# Mutations in a minibinder against a Shewanella colwelliana protein

The target is the NADH:ubiquinone oxidoreductase intermediate-associated protein 30 domain-containing protein from Shewanella colwelliana.

Target sequence: MTTPKVESRLVDFSDKEATWTIVNDGVMGGRSRSDFKVEHDSGRFSGVVSLENNGGFASVNRSVQISKTLPAEYNNRWRINIDIIGDGRTYQLRLRNQAGTTFKADFETQADTPQQLTFSANDFIESFRGRTFPQNPKPQWNDLVTIGFLIADKQAGEFQLTVKAINWYLE

Starting binder sequence: SKREKLLKVQEKFDLFFEGVMNMIDFFEREAREIAERGDEEALKKLKKKMEKFEKNVEKEFKELMEELKEVLEEQ

All structures and changes in binding described here are computed predictions, not laboratory measurements.

1. What does E11I do in the binder's first helix? Its predicted effect is positive. Binder Glu11 only grazes target Val23, Asn61 and Arg96, whereas Ile11 rests against Arg96. Binder Leu7 also gains contact with target Thr146, and binder Lys12 with target Val23, suggesting that the nonpolar side chain helps seat this stretch of helix on the target's strands. This candidate becomes the parent sequence for further mutations.

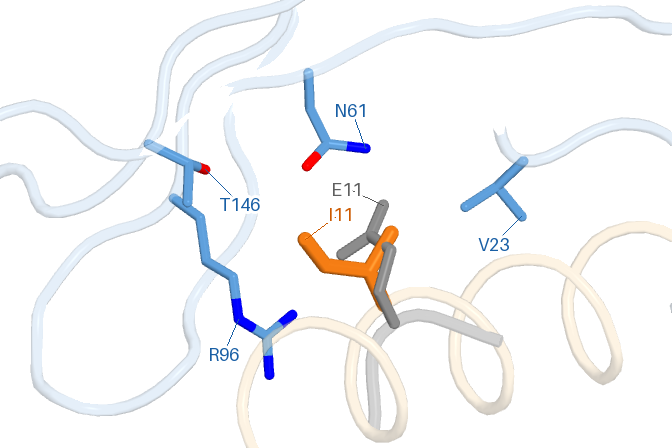
E11I with the old side chain in gray, the new one in orange, and target Val23, Asn61, Arg96 and Thr146 in blue. Throughout, dashed lines are the polar contacts of just the one model drawn; the text follows the consensus of the predictions, so the two can differ.

2. How does F16I/G19A/E60R, spanning both helices, fare? The predicted effect is strongly negative. Binder Ile16 keeps target Val27 but loses Met28, which binder Ala19 now contacts. Binder Arg60 hydrogen-bonds to the Val27 backbone but gives up target Met28 and Gly29. Binder Lys12 also loses Val27, among other shifts. A poorer fit around target residues 27 to 29 is plausible, though no single mutation can be blamed. The parent sequence stays.

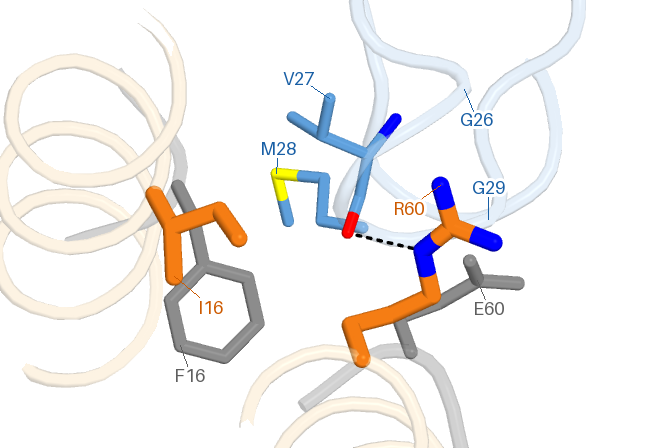
E60R and F16I beside target Gly26, Val27, Met28 and Gly29.

3. What happens with M23N in the first helix? Here the predicted effect is positive. Binder Met23 simply leans on Asn54 in a target loop. Asn23 keeps that contact and adds hydrogen bonds to both the backbone and the side chain of Asn54, so an amide probably suits this polar partner better than methionine does. M23N joins the parent sequence.

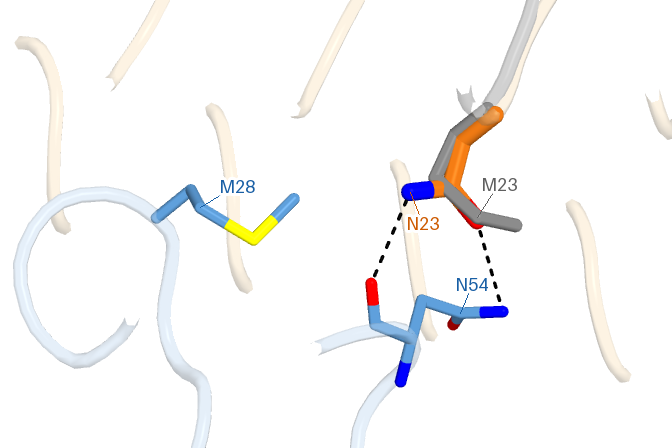
M23N with target Met28 and Asn54.

4. How does the candidate with F17V compare? The predicted effect is negative, so binder Phe17 stays. Valine still touches target Arg129, and binder Met21 now does too, but binder Asp14 loses its salt bridge to that arginine. The broad aromatic ring may position Arg129 in a way the small valine cannot.

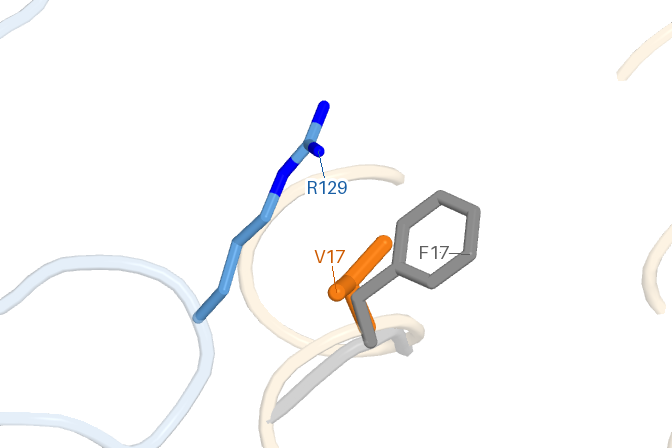
F17V next to target Arg129.

5. What does E60R do on its own? Its predicted effect is neutral, and the parent sequence is kept. From the second helix, binder Arg60 lies against target Val27, Met28 and Gly29, as Glu60 does, although binder Phe53 loses Met28. Tolerance of a charge reversal suggests that reach matters more than charge here. It also suggests that the large drop in candidate 2 involves the other mutations, alone or in combination with this one.

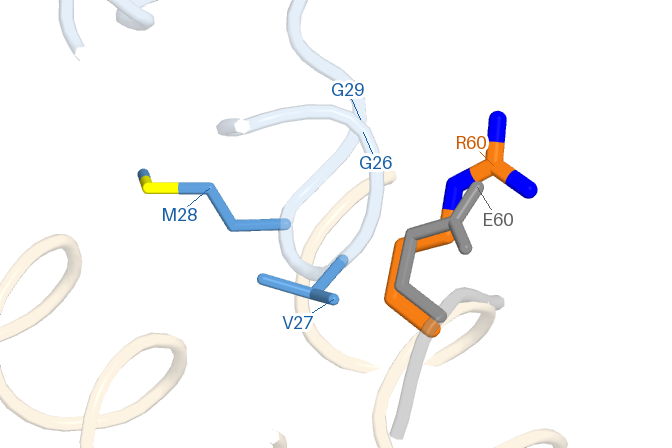
E60R with target Gly26, Val27, Met28 and Gly29.

6. And what of E60V at the same position? The predicted effect is negative and large. Binder Val60 retains target Val27 and Met28 but no longer reaches Gly29. Valine is short and branches close to the backbone, which also makes it a poor helix former, so both lost coverage and a less favorable helix may contribute. The candidate is dropped.

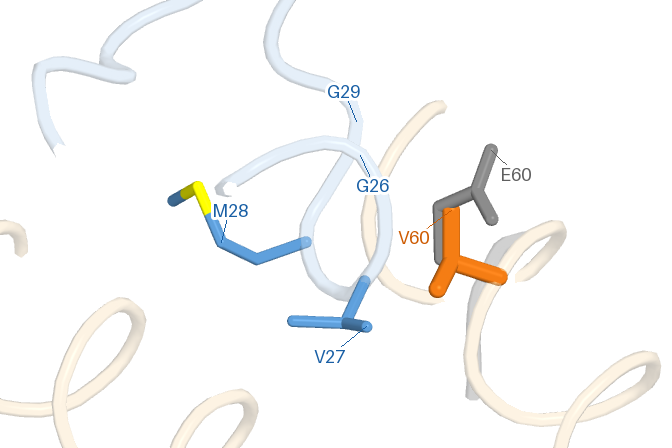
E60V with target Gly26, Val27, Met28 and Gly29.

7. What follows from E18L in the first helix? This mutation has a negative predicted effect and is not kept. Binder Glu18 forms a salt bridge with target Arg94 and lies against Arg129 and Gly130. Leu18 keeps Gly130 and finds target Phe57, but loses Arg129 and cannot pair with Arg94. The new hydrophobic contact apparently does not repay the loss of a charge pair in this basic patch.

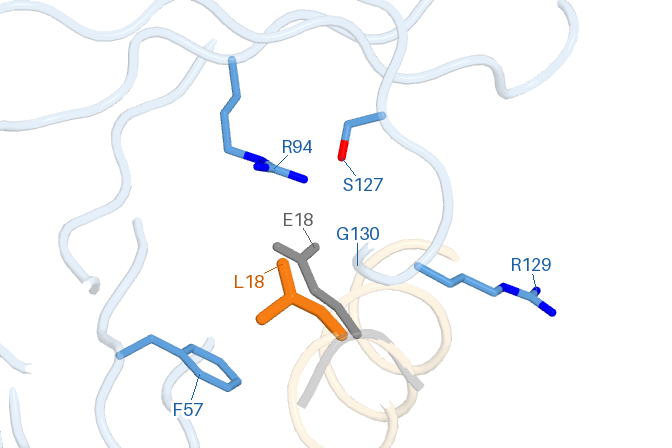
E18L among target Phe57, Arg94, Ser127, Arg129 and Gly130.

8. How does E18P turn out? Its predicted effect is strongly negative. The binder can no longer be placed on the target with confidence, so there are no new contacts to compare with those of Glu18. Proline removes the charge and lacks the backbone NH needed for helical hydrogen bonding, so it may distort the first helix. The parent sequence is unchanged.

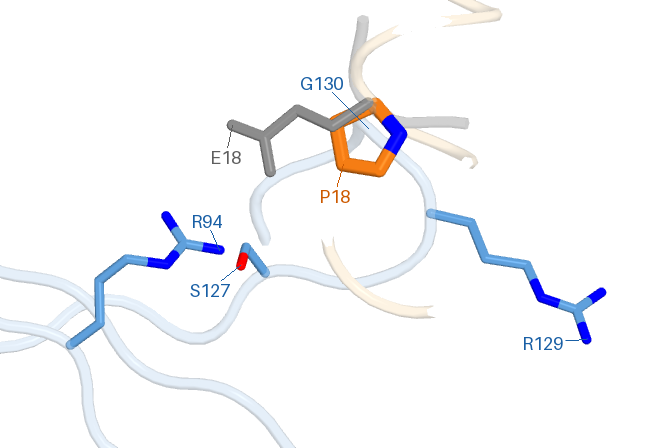
E18P with target Arg94, Ser127, Arg129 and Gly130.

9. What is the result of K8M/E18D/E60I? Together their predicted effect is negative, and none is carried forward. Binder Met8 adds target Asn61 and Arg62 to the existing Thr21 contact, and binder Glu4 and Leu7 gain contacts nearby. However, binder Asp18 trades the target Arg94 salt bridge for backbone hydrogen bonds to Arg129 and Gly130, and binder Ile60 misses target Gly29. Binder Ile11, Asp14 and Phe16 also lose interactions. The losses seem to outweigh the gains, but each mutation's share is unknown.

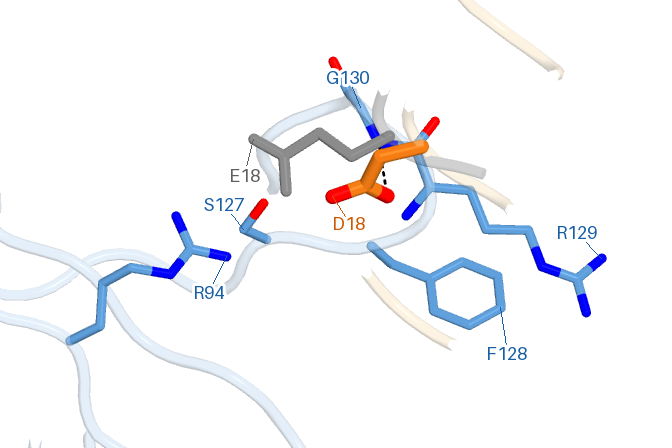
E18D with target Arg94, Ser127, Phe128, Arg129 and Gly130.

10. What does K12Q change? The predicted effect is neutral. Binder Gln12 sits against target Val23 and Val27 just as Lys12 does, while binder Ile11 picks up target Val23 and Asn61. The valines probably rely on the hydrocarbon stem that lysine and glutamine share, with little role for the charged tip. The parent sequence keeps lysine.

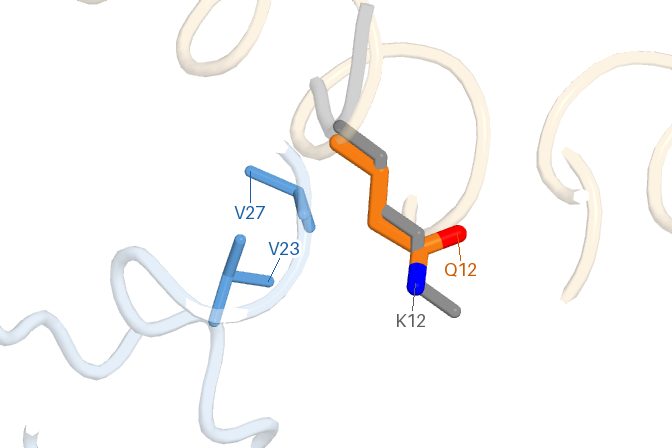
K12Q beside target Val23 and Val27.

11. How does the binder respond to M21Q? The predicted effect is negligible, so binder Met21 remains. Methionine only brushes target Arg129 and Arg131, while Gln21 makes fuller contact with Gly130 and Arg131 in the same loop. The contacts do not explain why this brings no benefit.

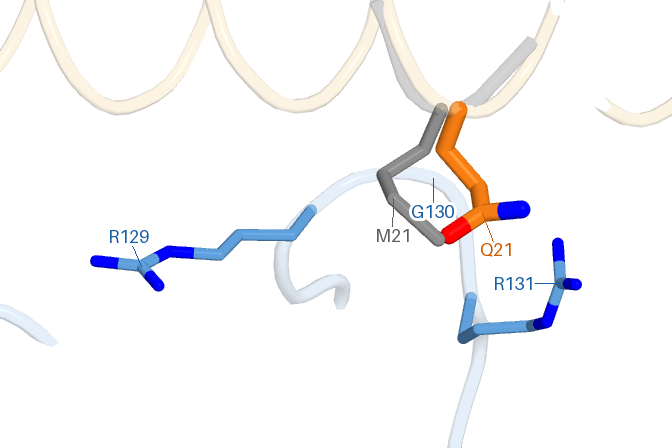
M21Q with target Arg129, Gly130 and Arg131.

12. What comes of L15S in the first helix? A negative effect is predicted. Binder Leu15 spans target Val23 and Phe57, whereas Ser15 reaches only Phe57. A small polar side chain probably leaves this hydrophobic surface poorly covered. Leucine stays in the parent sequence.

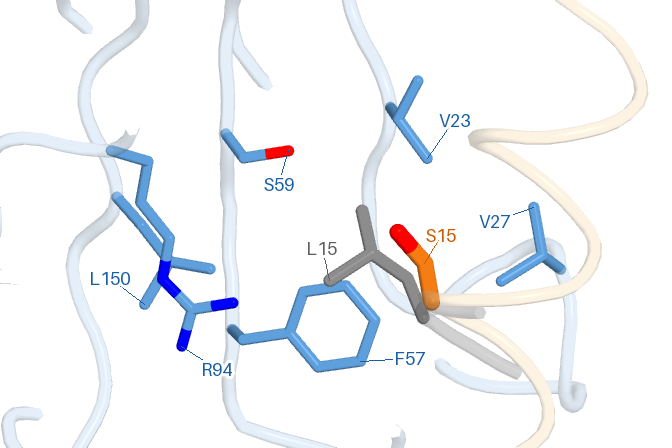
L15S among target Val23, Val27, Phe57, Ser59, Arg94 and Leu150.

13. How does K8L/G19F/E60H fare? The combined predicted effect is positive, and this candidate becomes the parent sequence. Where binder Gly19 scarcely meets target Met28, Phe19 nestles against Met28, Phe57, Leu150 and Ala152. Binder His60 keeps target Val27, Met28 and Gly29 and adds a hydrogen bond to the Gly29 backbone, while binder Leu8 retains target Thr21. Among other shifts, binder Glu18 gains a salt bridge to target Lys104 and leaves Arg129. Filling the hydrophobic patch with a ring is an attractive explanation, but none of these mutations is tested alone.

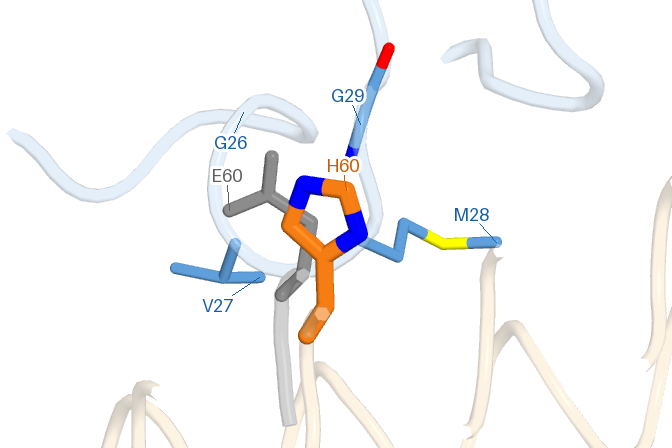
E60H with target Gly26, Val27, Met28 and Gly29.

14. What does L64F do in the second helix? Its predicted effect is negative. Binder Phe64 presses against target Val27, which Leu64 only skims, but binder His60 loses its hydrogen bond to the target Gly29 backbone. The extra bulk may disturb the local fit, although the contacts leave the cause uncertain. The mutation is set aside.

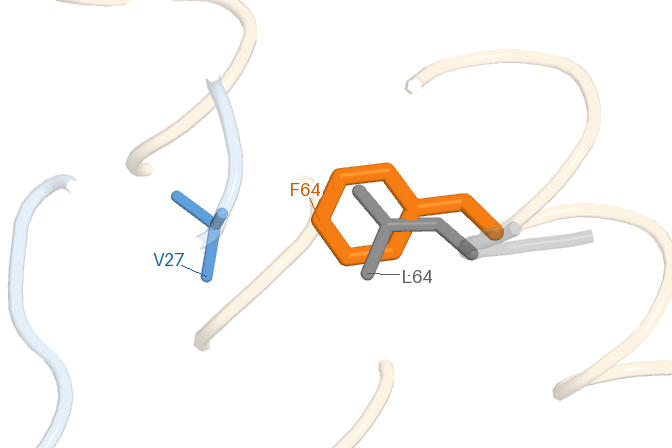
L64F next to target Val27.

15. Where does D25Y leave the design? The predicted effect is neutral, and binder Asp25 is retained. Tyr25 exchanges a salt bridge with target Arg131 for hydrogen bonds to Arg131 and the Arg129 backbone, and lies along Gly130 and Arg131. These changes may roughly cancel. Binder His60 again loses its hydrogen bond to target Gly29, so that loss alone may not explain candidate 14.

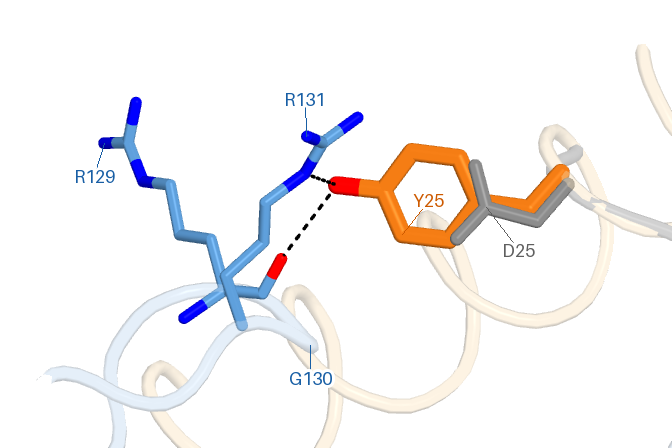
D25Y with target Arg129, Gly130 and Arg131.

16. What happens when E18D is made by itself? The effect is predicted to be negative. Binder Glu18 now forms salt bridges with target Arg94 and Lys104. The shorter Asp18 keeps Arg94 and hydrogen-bonds to the backbone of target Arg129 and Gly130, but loses Lys104. With charge unchanged, glutamate's extra length seems to matter, and it stays in the parent sequence.

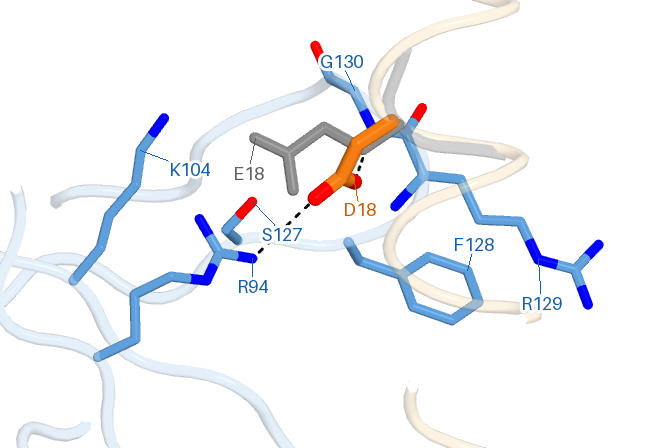
E18D with target Arg94, Lys104, Arg129 and Gly130.

17. How does the F26I candidate compare? The predicted effect is essentially nil. Binder Phe26 has no consistent contact with the target, and Ile26 only just reaches target Lys154, so this position probably lies too far toward the edge of the interface for the swap to matter. The parent sequence stands.

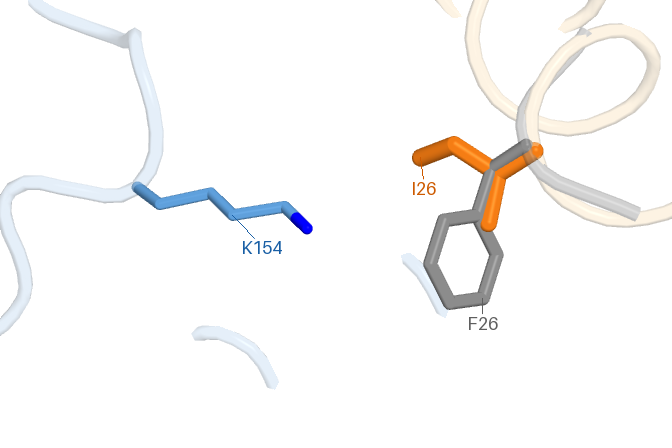
F26I near target Lys154.

18. What is the effect of F53L in the second helix? It is predicted to be neutral. Binder Leu53 touches target Asn54, as Phe53 does. Binder Lys49 and Lys52 gain hydrogen bonds to target Asn54 and Asn53, respectively, while binder Asn23 loses its bond to the Asn54 side chain and binder Met21 leaves target Arg129. Gains and losses appear to balance, and the mutation is not adopted.

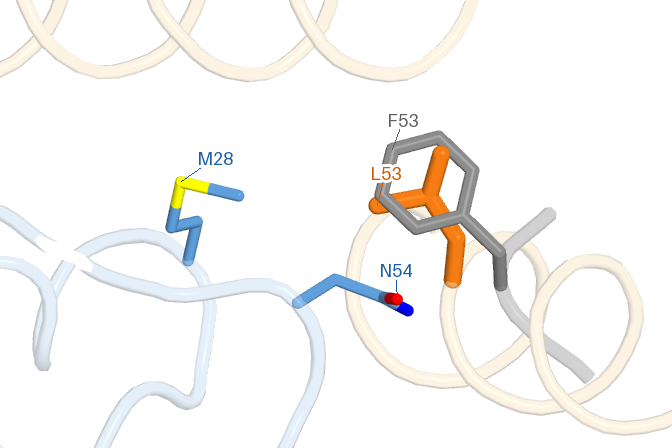
F53L with target Met28 and Asn54.

The best design overall is candidate 13, which carries K8L/E11I/G19F/M23N/E60H. Relative to the starting binder, the predicted effect is strongly positive, and the interface is modelled with confidence.

Final binder sequence: SKREKLLLVQIKFDLFFEFVMNNIDFFEREAREIAERGDEEALKKLKKKMEKFEKNVEKHFKELMEELKEVLEEQ

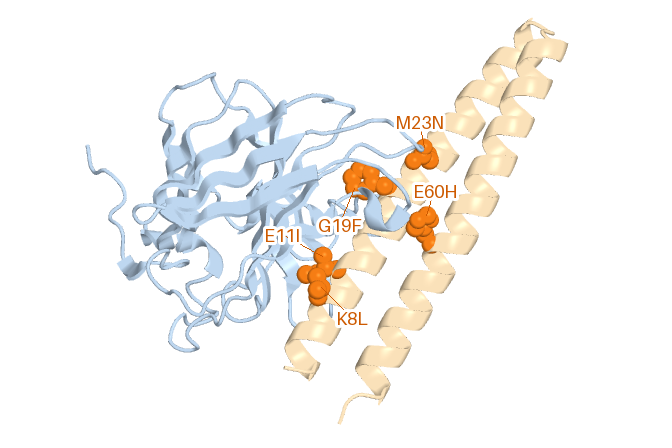
The final complex, with the target in pale blue, the binder in pale orange and the side chains that differ from the start as orange spheres.

Against this target, the predictions favor a first helix that covers the hydrophobic surface with sizeable nonpolar side chains. Binder Leu15 lies on target Val23 and Phe57, Phe16 on Val27 and Met28, and Phe19 on Met28, Phe57, Leu150 and Ala152, although the evidence for both phenylalanines comes from combined mutations. Isoleucine is preferred to glutamate at binder position 11, and phenylalanine to valine at position 17, beside target Arg129.

Around that core, the predictions favor well-matched polar groups. Binder Asp14 pairs with target Arg94 and Arg96, and binder position 18 appears to need both the charge and the length of glutamate to engage target Arg94 and Lys104. Binder Asn23 supplies hydrogen bonds to target Asn54. On the second helix, position 60 does best with a side chain that covers target Val27 and Met28 and also reaches Gly29, as glutamate, arginine and histidine can.

Binder positions 12, 21, 25, 26 and 53 tolerate the replacements tried, with no predicted gain even where contacts are added. The predictions disfavor serine at 15, valine at 17, leucine or aspartate at 18 and phenylalanine at 64, and among single mutations they weigh most heavily against proline at 18 and valine at 60.